# A minibinder against a DUF5615 domain-containing protein

The target is a DUF5615 domain-containing protein from a Hyphomonadaceae bacterium.

Target sequence: MRFLVDTNLPPALATWLIARGQEARHAAVVLSPQADDRAIWAEAIATGAVVITKDSDYLDLAARVGGARVVLLRCGNLKLAPFRAWFEARWPTVEGLLDLGETALELR

Starting binder: GKELNMPYIVLSLSEDGSVEVEFKEEPSEKRKKRTIRFLIRQSRRKTGKDPIFEQRFNKKENELFKRLVKEVLKELNQ

Structure prediction before any mutation:
Amino acid sequence: MRFLVDTNLPPALATWLIARGQEARHAAVVLSPQADDRAIWAEAIATGAVVITKDSDYLDLAARVGGARVVLLRCGNLKLAPFRAWFEARWPTVEGLLDLGETALELR
Amino acid sequence: GKELNMPYIVLSLSEDGSVEVEFKEEPSEKRKKRTIRFLIRQSRRKTGKDPIFEQRFNKKENELFKRLVKEVLKELNQ
């Protein structure tokens, strides 16, 4: 599955997804460190990527614009190691629900 | 106004393995059961036990959710 990691998430998240056999890119690398949500959403549509983000505005984009899928992370401001543990504990569920055809997930 | 016309799923996973699931924008019962079935199967593979589903705030939503869980368990245990 292909992922596009939003600019406010660590680039390491893309690396962790790649290590799990996914395709993943970070928006700051493939677009710009200043890329806004509409530019990121347009890139996700163009490439068939699932957006991973902390910004709830992407739920509005998914509902009103469509064309891509979104995983919203409600993890707060975690340092990198706790964030990795938080994400990886949830990853099998995220992968499974996306594989079943879910287009929008919010994780807490 | 801000109306989301798209169903989505909110998942809260606790360190003790309990799960809270909220279905936003009222997906069909079939779609809700698909999610519930996945979560039950995942828990059985990982722990050998059914997941602990945490209570929701709304009593009416809790009754619906409990009914759907019972229906899925009946289907899985056939």
């Amino acid at each position: 599955m292909r992922f596009l990691v939003d600019t406010n998430l660590p680039p390491a998240l893309a690396t962790w997804l790649i290590a799990r056999g996914q395709e993943a890119r970070h928006a700051a690398v493939v677009l710009s460190p200043q890329a806004d949500d509409r530019a990121i959403w347009a890139e996700a549509i163009a490439t068939g990527a699932v957006v991973i983000t902390k910004d709830s505005d992407y739920l509005d984009l998914a509902a009103r614009v469509g064309g891509a899928r979104v995983v919203l992370l409600r993890c707060g401001n975690l340092k990198l190691a706790p964030f990795r543990a938080w994400f990886e504990a949830r990853w099998p569920t995220v992968e499974g629900l996306l594989d079943l055809g879910e287009t929008a997930l919010e994780l807490r | 106004g801000k109306e989301l016309n798209m169903p989505y799923i909110v998942l809260s996973l606790s360190e003790d393995g309990s799960v809270e699931v909220e279905f936003k924008e009222e997906p069909s019962e079939k779609r809700k059961k698909r999610t519930i079935r996945f979560l039950i199967r995942q828990s059985r593979r990982k722990t050998g036990k059914d997941p602990i589903f945490e209570q929701r705030f709304n009593k009416k939503e809790n009754e619906l959710f409990k009914r759907l869980v019972k229906e899925v368990l009946k289907e899985l245990n056939q």

All structures and binding effects described here are computed predictions rather than laboratory measurements.

## The binder's helix and the strand beside it

The first trial makes the edit F38Y in the binder's first helix, where Phe38 rests against target Thr93, Gly96, Leu97 and Leu100. The predicted call is reduced binding, so the starting design remains the reference, the best design so far. Tyr38 gains a hydrogen bond to the backbone of target Pro92 but stops packing on Thr93. This largely nonpolar patch seems to suit a plain ring better than one bearing a hydroxyl.

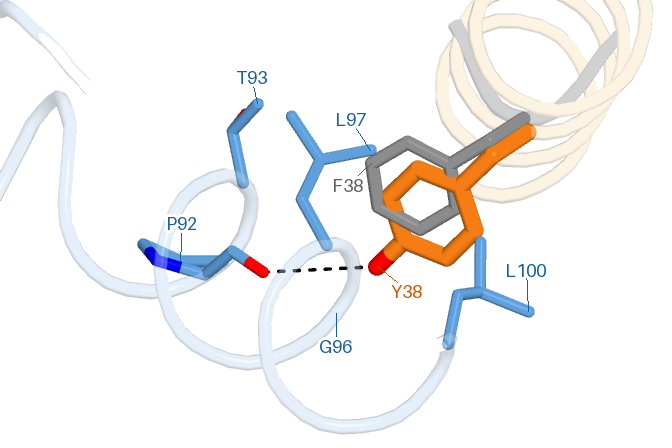
F38Y beside target Pro92, Thr93, Gly96, Leu97 and Leu100, with the old side chain gray, the new one orange and target residues blue. In every panel, a dashed line is a polar contact in that particular model; some don't hold up in repeat predictions, and the text doesn't count them.

Next come G1F, R31N and R34W. Binder Gly1 has no steady contact, Arg31 and Arg34 form salt bridges with target Glu102, and Arg34 also packs on target Leu100 and hydrogen-bonds to its backbone. The computed effect on binding is strongly unfavorable. No reliable pose emerges. Stripping the positive charge around Glu102 may be responsible, though the edits cannot be separated.

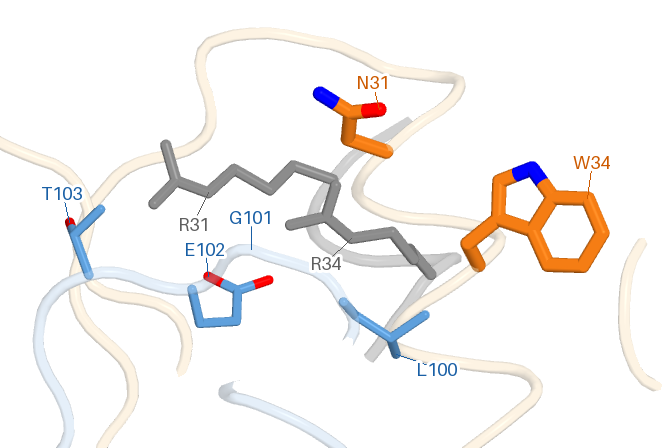
R34W and R31N near target Leu100, Gly101, Glu102 and Thr103.

E3Q, S12Q and R34K follow. Binder Glu3 grazes target Arg64, Ser12 grazes target Arg108, and Arg34 engages Leu100 and Glu102. If the binder takes on these edits, its engagement is predicted to be preserved, and the reference stands. Gln3 makes no steady contact, Gln12 packs on Arg108, and Lys34 only brushes Leu100. Either the Arg34 contacts are dispensable or another edit offsets their loss.

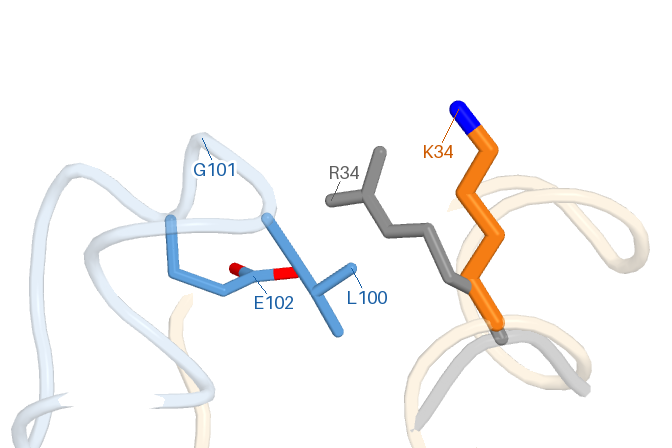
R34K near target Leu100, Gly101 and Glu102.

Y8A trims a residue of the binder's first strand that lies on target Leu59 and Ala104. Against the reference, predicted binding is worse. Ala8 reaches only Ala104, while binder Leu4 loses target Asp60 and binder Met6 loses Ala104. The ring probably both covers Leu59 and steadies the neighboring loop.

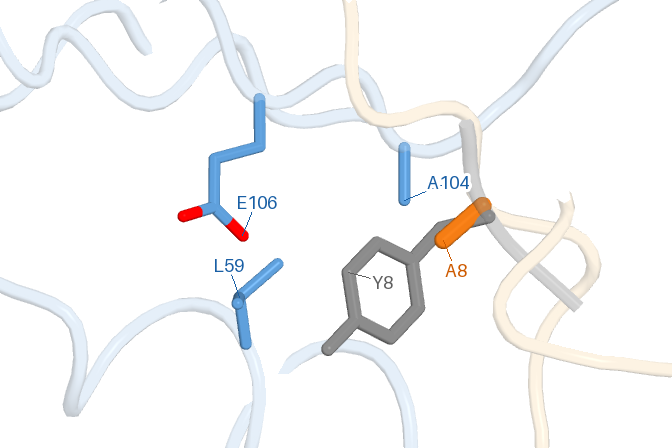
Y8A with target Leu59, Ala104 and Glu106.

G1E, R31Y and F38S alter the binder's free Gly1, its Arg31 salt bridge to target Glu102 and its ring on the target helix. The predicted call is sharply reduced binding. The complex cannot be placed with confidence. Losing nonpolar cover and a charge pair together is a plausible cause.

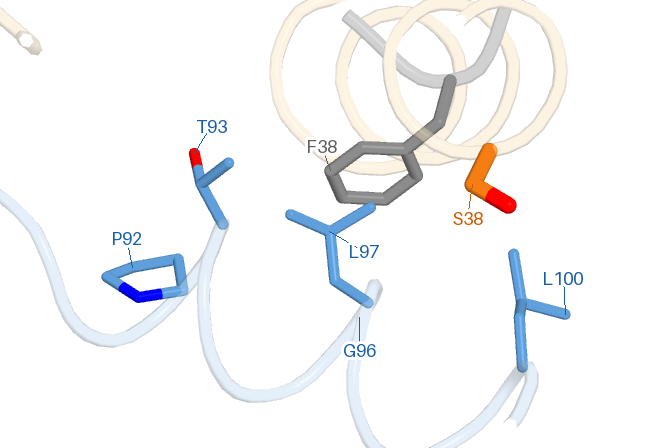
F38S with target Pro92, Thr93, Gly96, Leu97 and Leu100.

## The paired strand and its loops

D16N removes a charge from binder Asp16, a loop residue with no steady target contact. The computed effect on binding is favorable, and this variant becomes the reference. Asn16 makes no steady contact either, so the contacts do not explain the gain.

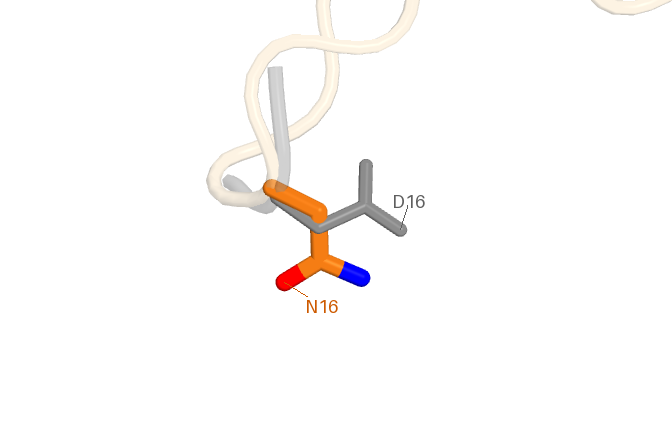
D16N, with no target residue close enough to be drawn.

L11I changes binder Leu11, which packs on target Thr93 and Leu107 and pairs its backbone with target Glu106 and Arg108. With this edit, engagement is expected to be preserved, and Leu11 stays. Ile11 keeps the pairing and Leu107 but trades Thr93 for target Leu97, and binder Gln42 stops packing on Thr93. One nonpolar fit apparently substitutes for another.

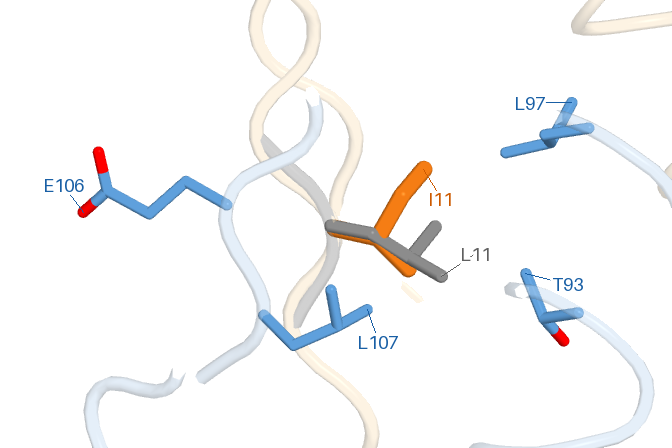
L11I among target Thr93, Leu97, Glu106 and Leu107.

The next trial combines K2E, Y8F and V10L. Binder Lys2 grazes target Asp60, Tyr8 covers target Leu59 and Ala104, and Val10 lies against target Glu106 and Arg108. Relative to the reference, modelled binding is far worse.

The pose shifts. Glu2 has no steady contact, Phe8 moves onto target Ala62, Ala63, Thr103 and Ala104, and Leu10 takes over Leu59. New polar contacts appear, including a salt bridge from binder Glu20 to Arg108, but binder Leu4 and Met6 lose packing. Even conservative edits, taken together, can apparently unseat this strand.

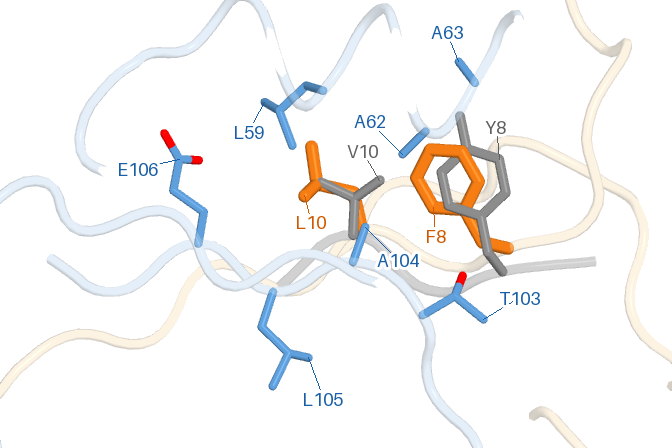
Y8F and V10L near target Leu59, Ala62, Ala63, Thr103 and Ala104, with the old binder laid onto the new pose.

K2L, L11A and L13V come next. Besides binder Lys2 and Leu11, they change Leu13, which packs on target Ala89 and Arg90 and hydrogen-bonds through its backbone to Arg90 and Arg108. The predicted call is greatly reduced binding. No dependable pose is found, perhaps because the smaller side chains leave the paired strand poorly anchored.

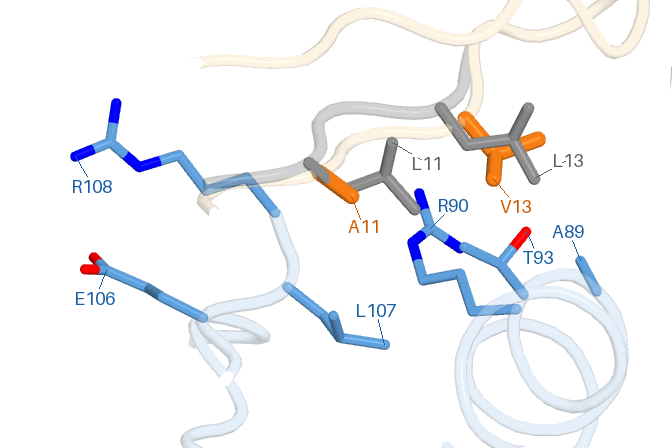
L11A and L13V with target Ala89, Arg90, Thr93, Leu107 and Arg108.

## Around the target's last helix

F38H replaces the binder ring that covers target Thr93, Gly96, Leu97 and Leu100. Its computed effect on binding is strongly unfavorable. His38 hydrogen-bonds to the Thr93 backbone instead of packing on that residue. Binder Gln42 gains contact with target Pro92, while binder Arg34 loses its bond to the Leu100 backbone. As with tyrosine, a new hydrogen bond does not seem to repay putting a polar group on this patch.

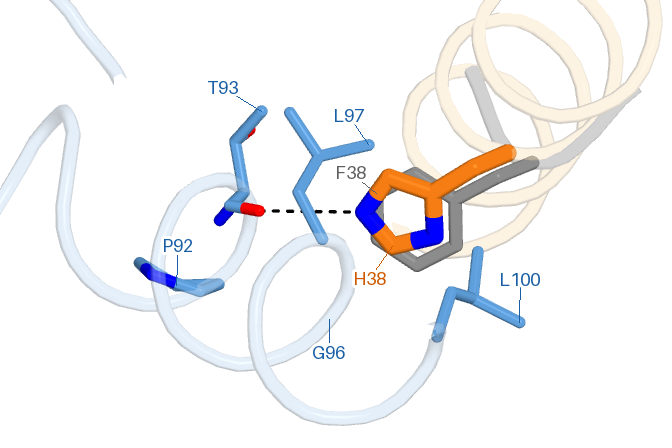
F38H with target Pro92, Thr93, Gly96, Leu97 and Leu100.

I9R, L13M and F38Q change binder Leu13 and Phe38 along with Ile9, which packs on target Glu102 and Leu105 and pairs with the backbone of target Ala104 and Glu106. If the binder adopts them, its engagement is predicted to be severely impaired. The pose becomes uncertain. Polar side chains at the nonpolar positions 9 and 38 are likely suspects, but the methionine cannot be judged separately.

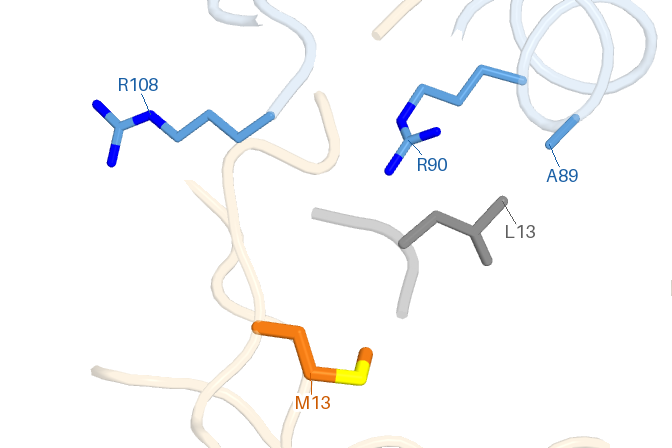
L13M near target Ala89, Arg90 and Arg108, with the variant laid onto the earlier design's pose.

L11F enlarges the binder side chain lying against target Thr93 and Leu107. Compared with the reference, predicted binding is better, and Phe11 is carried forward. It keeps the same partners and backbone pairing, and binder Ser12 now packs on target Arg108. The ring probably fills the space between the target's helix and strand more fully than leucine or isoleucine.

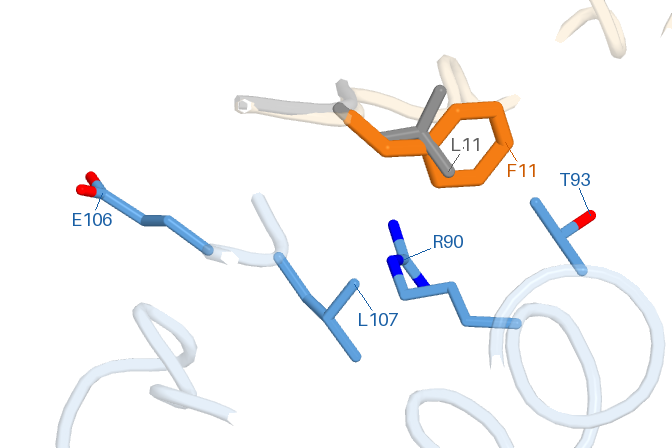
L11F among target Arg90, Thr93, Glu106 and Leu107.

T35I changes binder Thr35, a helix residue touching target Leu97. The predicted call is reduced binding, so the edit is set aside. Ile35 keeps Leu97 and also reaches target Glu102, while binder Arg34 loses its hydrogen bond to the Leu100 backbone. The added bulk may disturb the local fit, though that is uncertain.

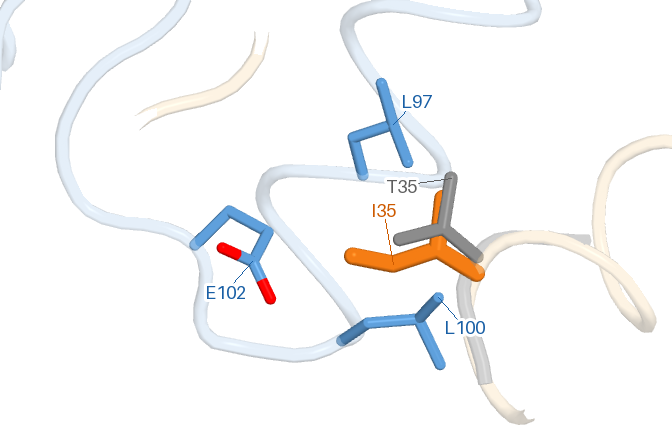
T35I with target Leu97, Leu100 and Glu102.

Q42E puts a charge on binder Gln42, which packs on target Thr93 and hydrogen-bonds to it and to the Pro92 backbone. The computed effect on binding is unfavorable. Glu42 keeps its Thr93 contacts, but its backbone partner switches from Pro92 to Thr93. Glutamate cannot donate a hydrogen bond as the amide can, and its charge may be costly to shield from water.

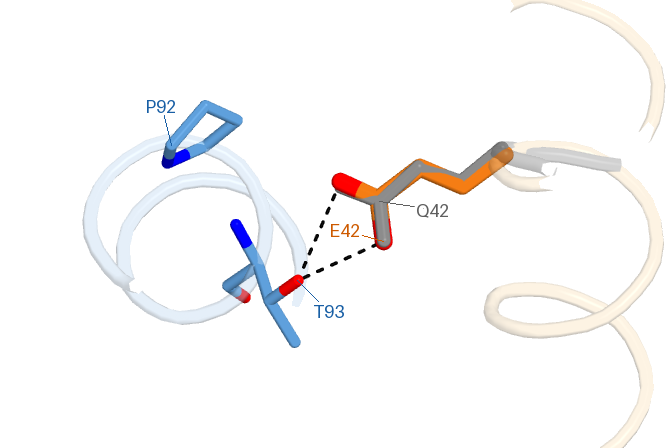
Q42E beside target Pro92 and Thr93.

## The flanks and the strand edge

L4I, K32R and T35I arrive together. Binder Leu4 now only skims target Leu59, Asp60 and Ala63, Lys32 has no steady contact, and Thr35 touches target Leu97. With these edits, engagement is predicted to be enhanced, and all three enter the reference.

Ile4 settles onto Leu59 and Asp60, Arg32 makes no steady contact, and Ile35 behaves as before, again at the cost of the Arg34 hydrogen bond. Since T35I alone is unfavorable, the gain presumably depends on one or both companions. Firmer packing at position 4 is a reasonable but untested explanation.

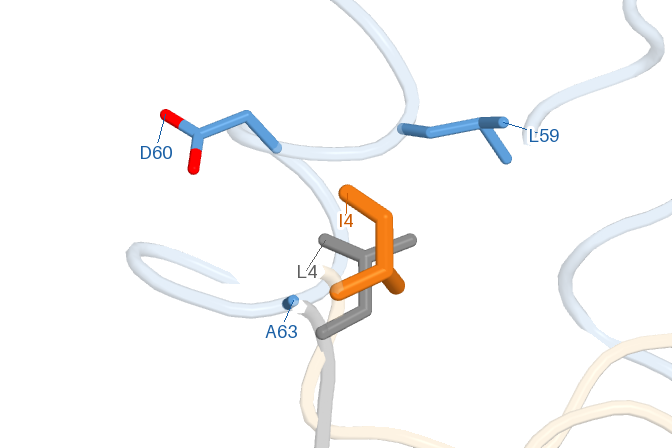
L4I with target Leu59, Asp60 and Ala63.

I9W, I35N and F38N replace the binder's Ile9 on target Glu102 and Leu105, its Ile35 on target Leu97 and Glu102, and its Phe38 on the target helix. Against the reference, expected binding is far worse. No trustworthy pose results. The asparagines remove nonpolar surface and tryptophan may crowd the strand, but their shares are unknown.

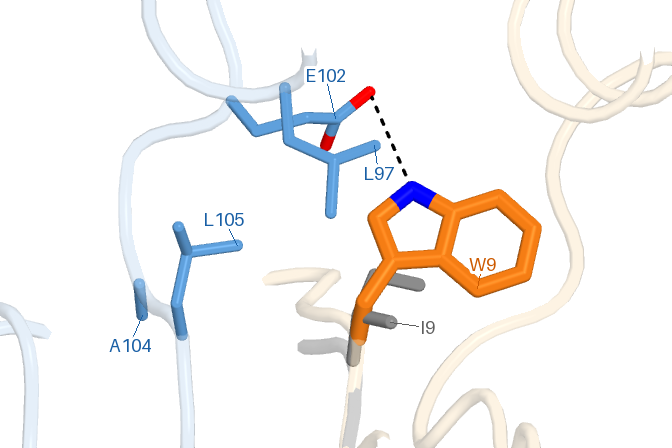
I9W with target Leu97, Glu102, Ala104 and Leu105.

R34E reverses the charge of binder Arg34, which packs on target Leu100 and forms a salt bridge with Glu102. The predicted call is essentially unchanged binding, and the reference is kept. Glu34 only grazes Leu100, binder Ile9 loses target Leu105, and binder Arg31 gains a hydrogen bond to the Leu100 backbone. In line with the lysine variant, this salt bridge appears expendable, perhaps because Arg31 remains.

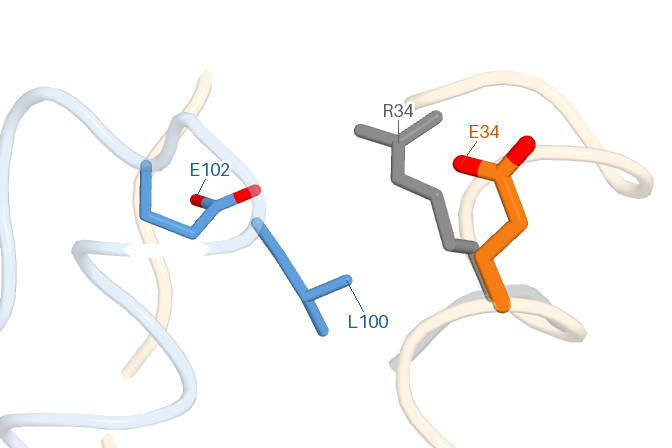
R34E near target Leu100 and Glu102.

N5L changes binder Asn5, a loop residue in glancing contact with target Ala63. The computed effect on binding is neutral, so Asn5 stays. Leu5 comes no more firmly against Ala63, and binder Met6 loses target Ala104. A nonpolar side chain probably gains little with so little to pack against.

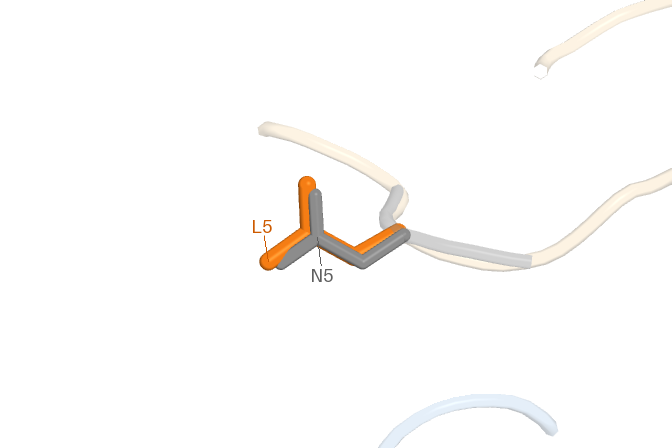
N5L, with no target residue near enough to be drawn.

G1Q, V10N and S12E change the binder's free Gly1, its Val10 on target Glu106 and Arg108, and its Ser12 on Arg108. If the binder takes them on, its engagement is predicted to be severely impaired. It adopts a different pose, in which none of the new residues steadily touches the target. Replacing the strand-favoring valine with asparagine may undermine the pairing, though no variant isolates that edit.

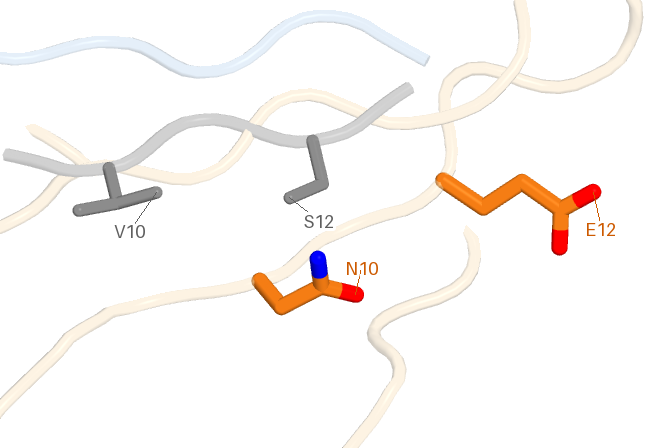
V10N and S12E, with the old binder laid onto the new pose and no target residue close enough to be drawn.

## The whole interface

The best design carries L4I, L11F, D16N, K32R and T35I. Its predicted binding is far better than that of the starting binder, and its interface is modelled with confidence.

Final binder: GKEINMPYIVFSLSENGSVEVEFKEEPSEKRRKRIIRFLIRQSRRKTGKDPIFEQRFNKKENELFKRLVKEVLKELNQ

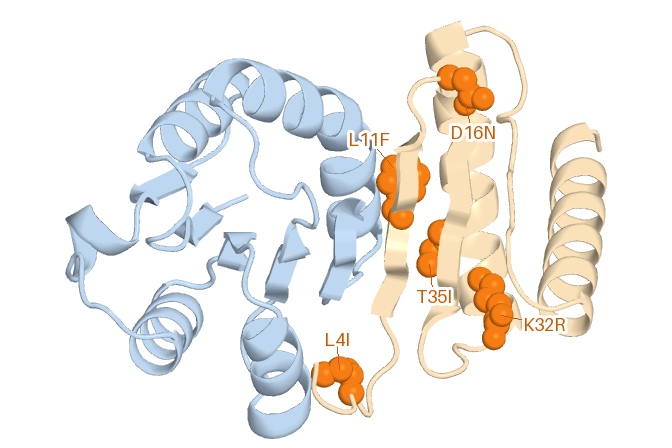
The final complex, with the target pale blue, the binder pale orange and the side chains that differ from the start as orange spheres.

The predictions favor a binder strand whose backbone, at positions 9, 11 and 13, pairs with target Ala104, Glu106 and Arg108. They favor nonpolar side chains along it: phenylalanine at 11 against target Thr93 and Leu107, with Ile9, Val10 and Leu13 retained, although those three were changed only in combination. Binder Tyr8 is preferred to alanine over target Leu59, where Ile4 also packs.

On the binder's helix, the predictions favor phenylalanine at 38 against target Thr93, Gly96, Leu97 and Leu100, and a neutral amide at 42. Arg31 beside target Glu102 is worth keeping on indirect evidence, while positions 5 and 34 look tolerant. Asn16 helps for no visible reason, and Ile35 is supported only alongside Ile4 and Arg32.

The predictions argue against polar groups at binder position 38, even ones that add a hydrogen bond, against an acid at 42, and against shrinking or reshaping several of the strand's packing residues at once.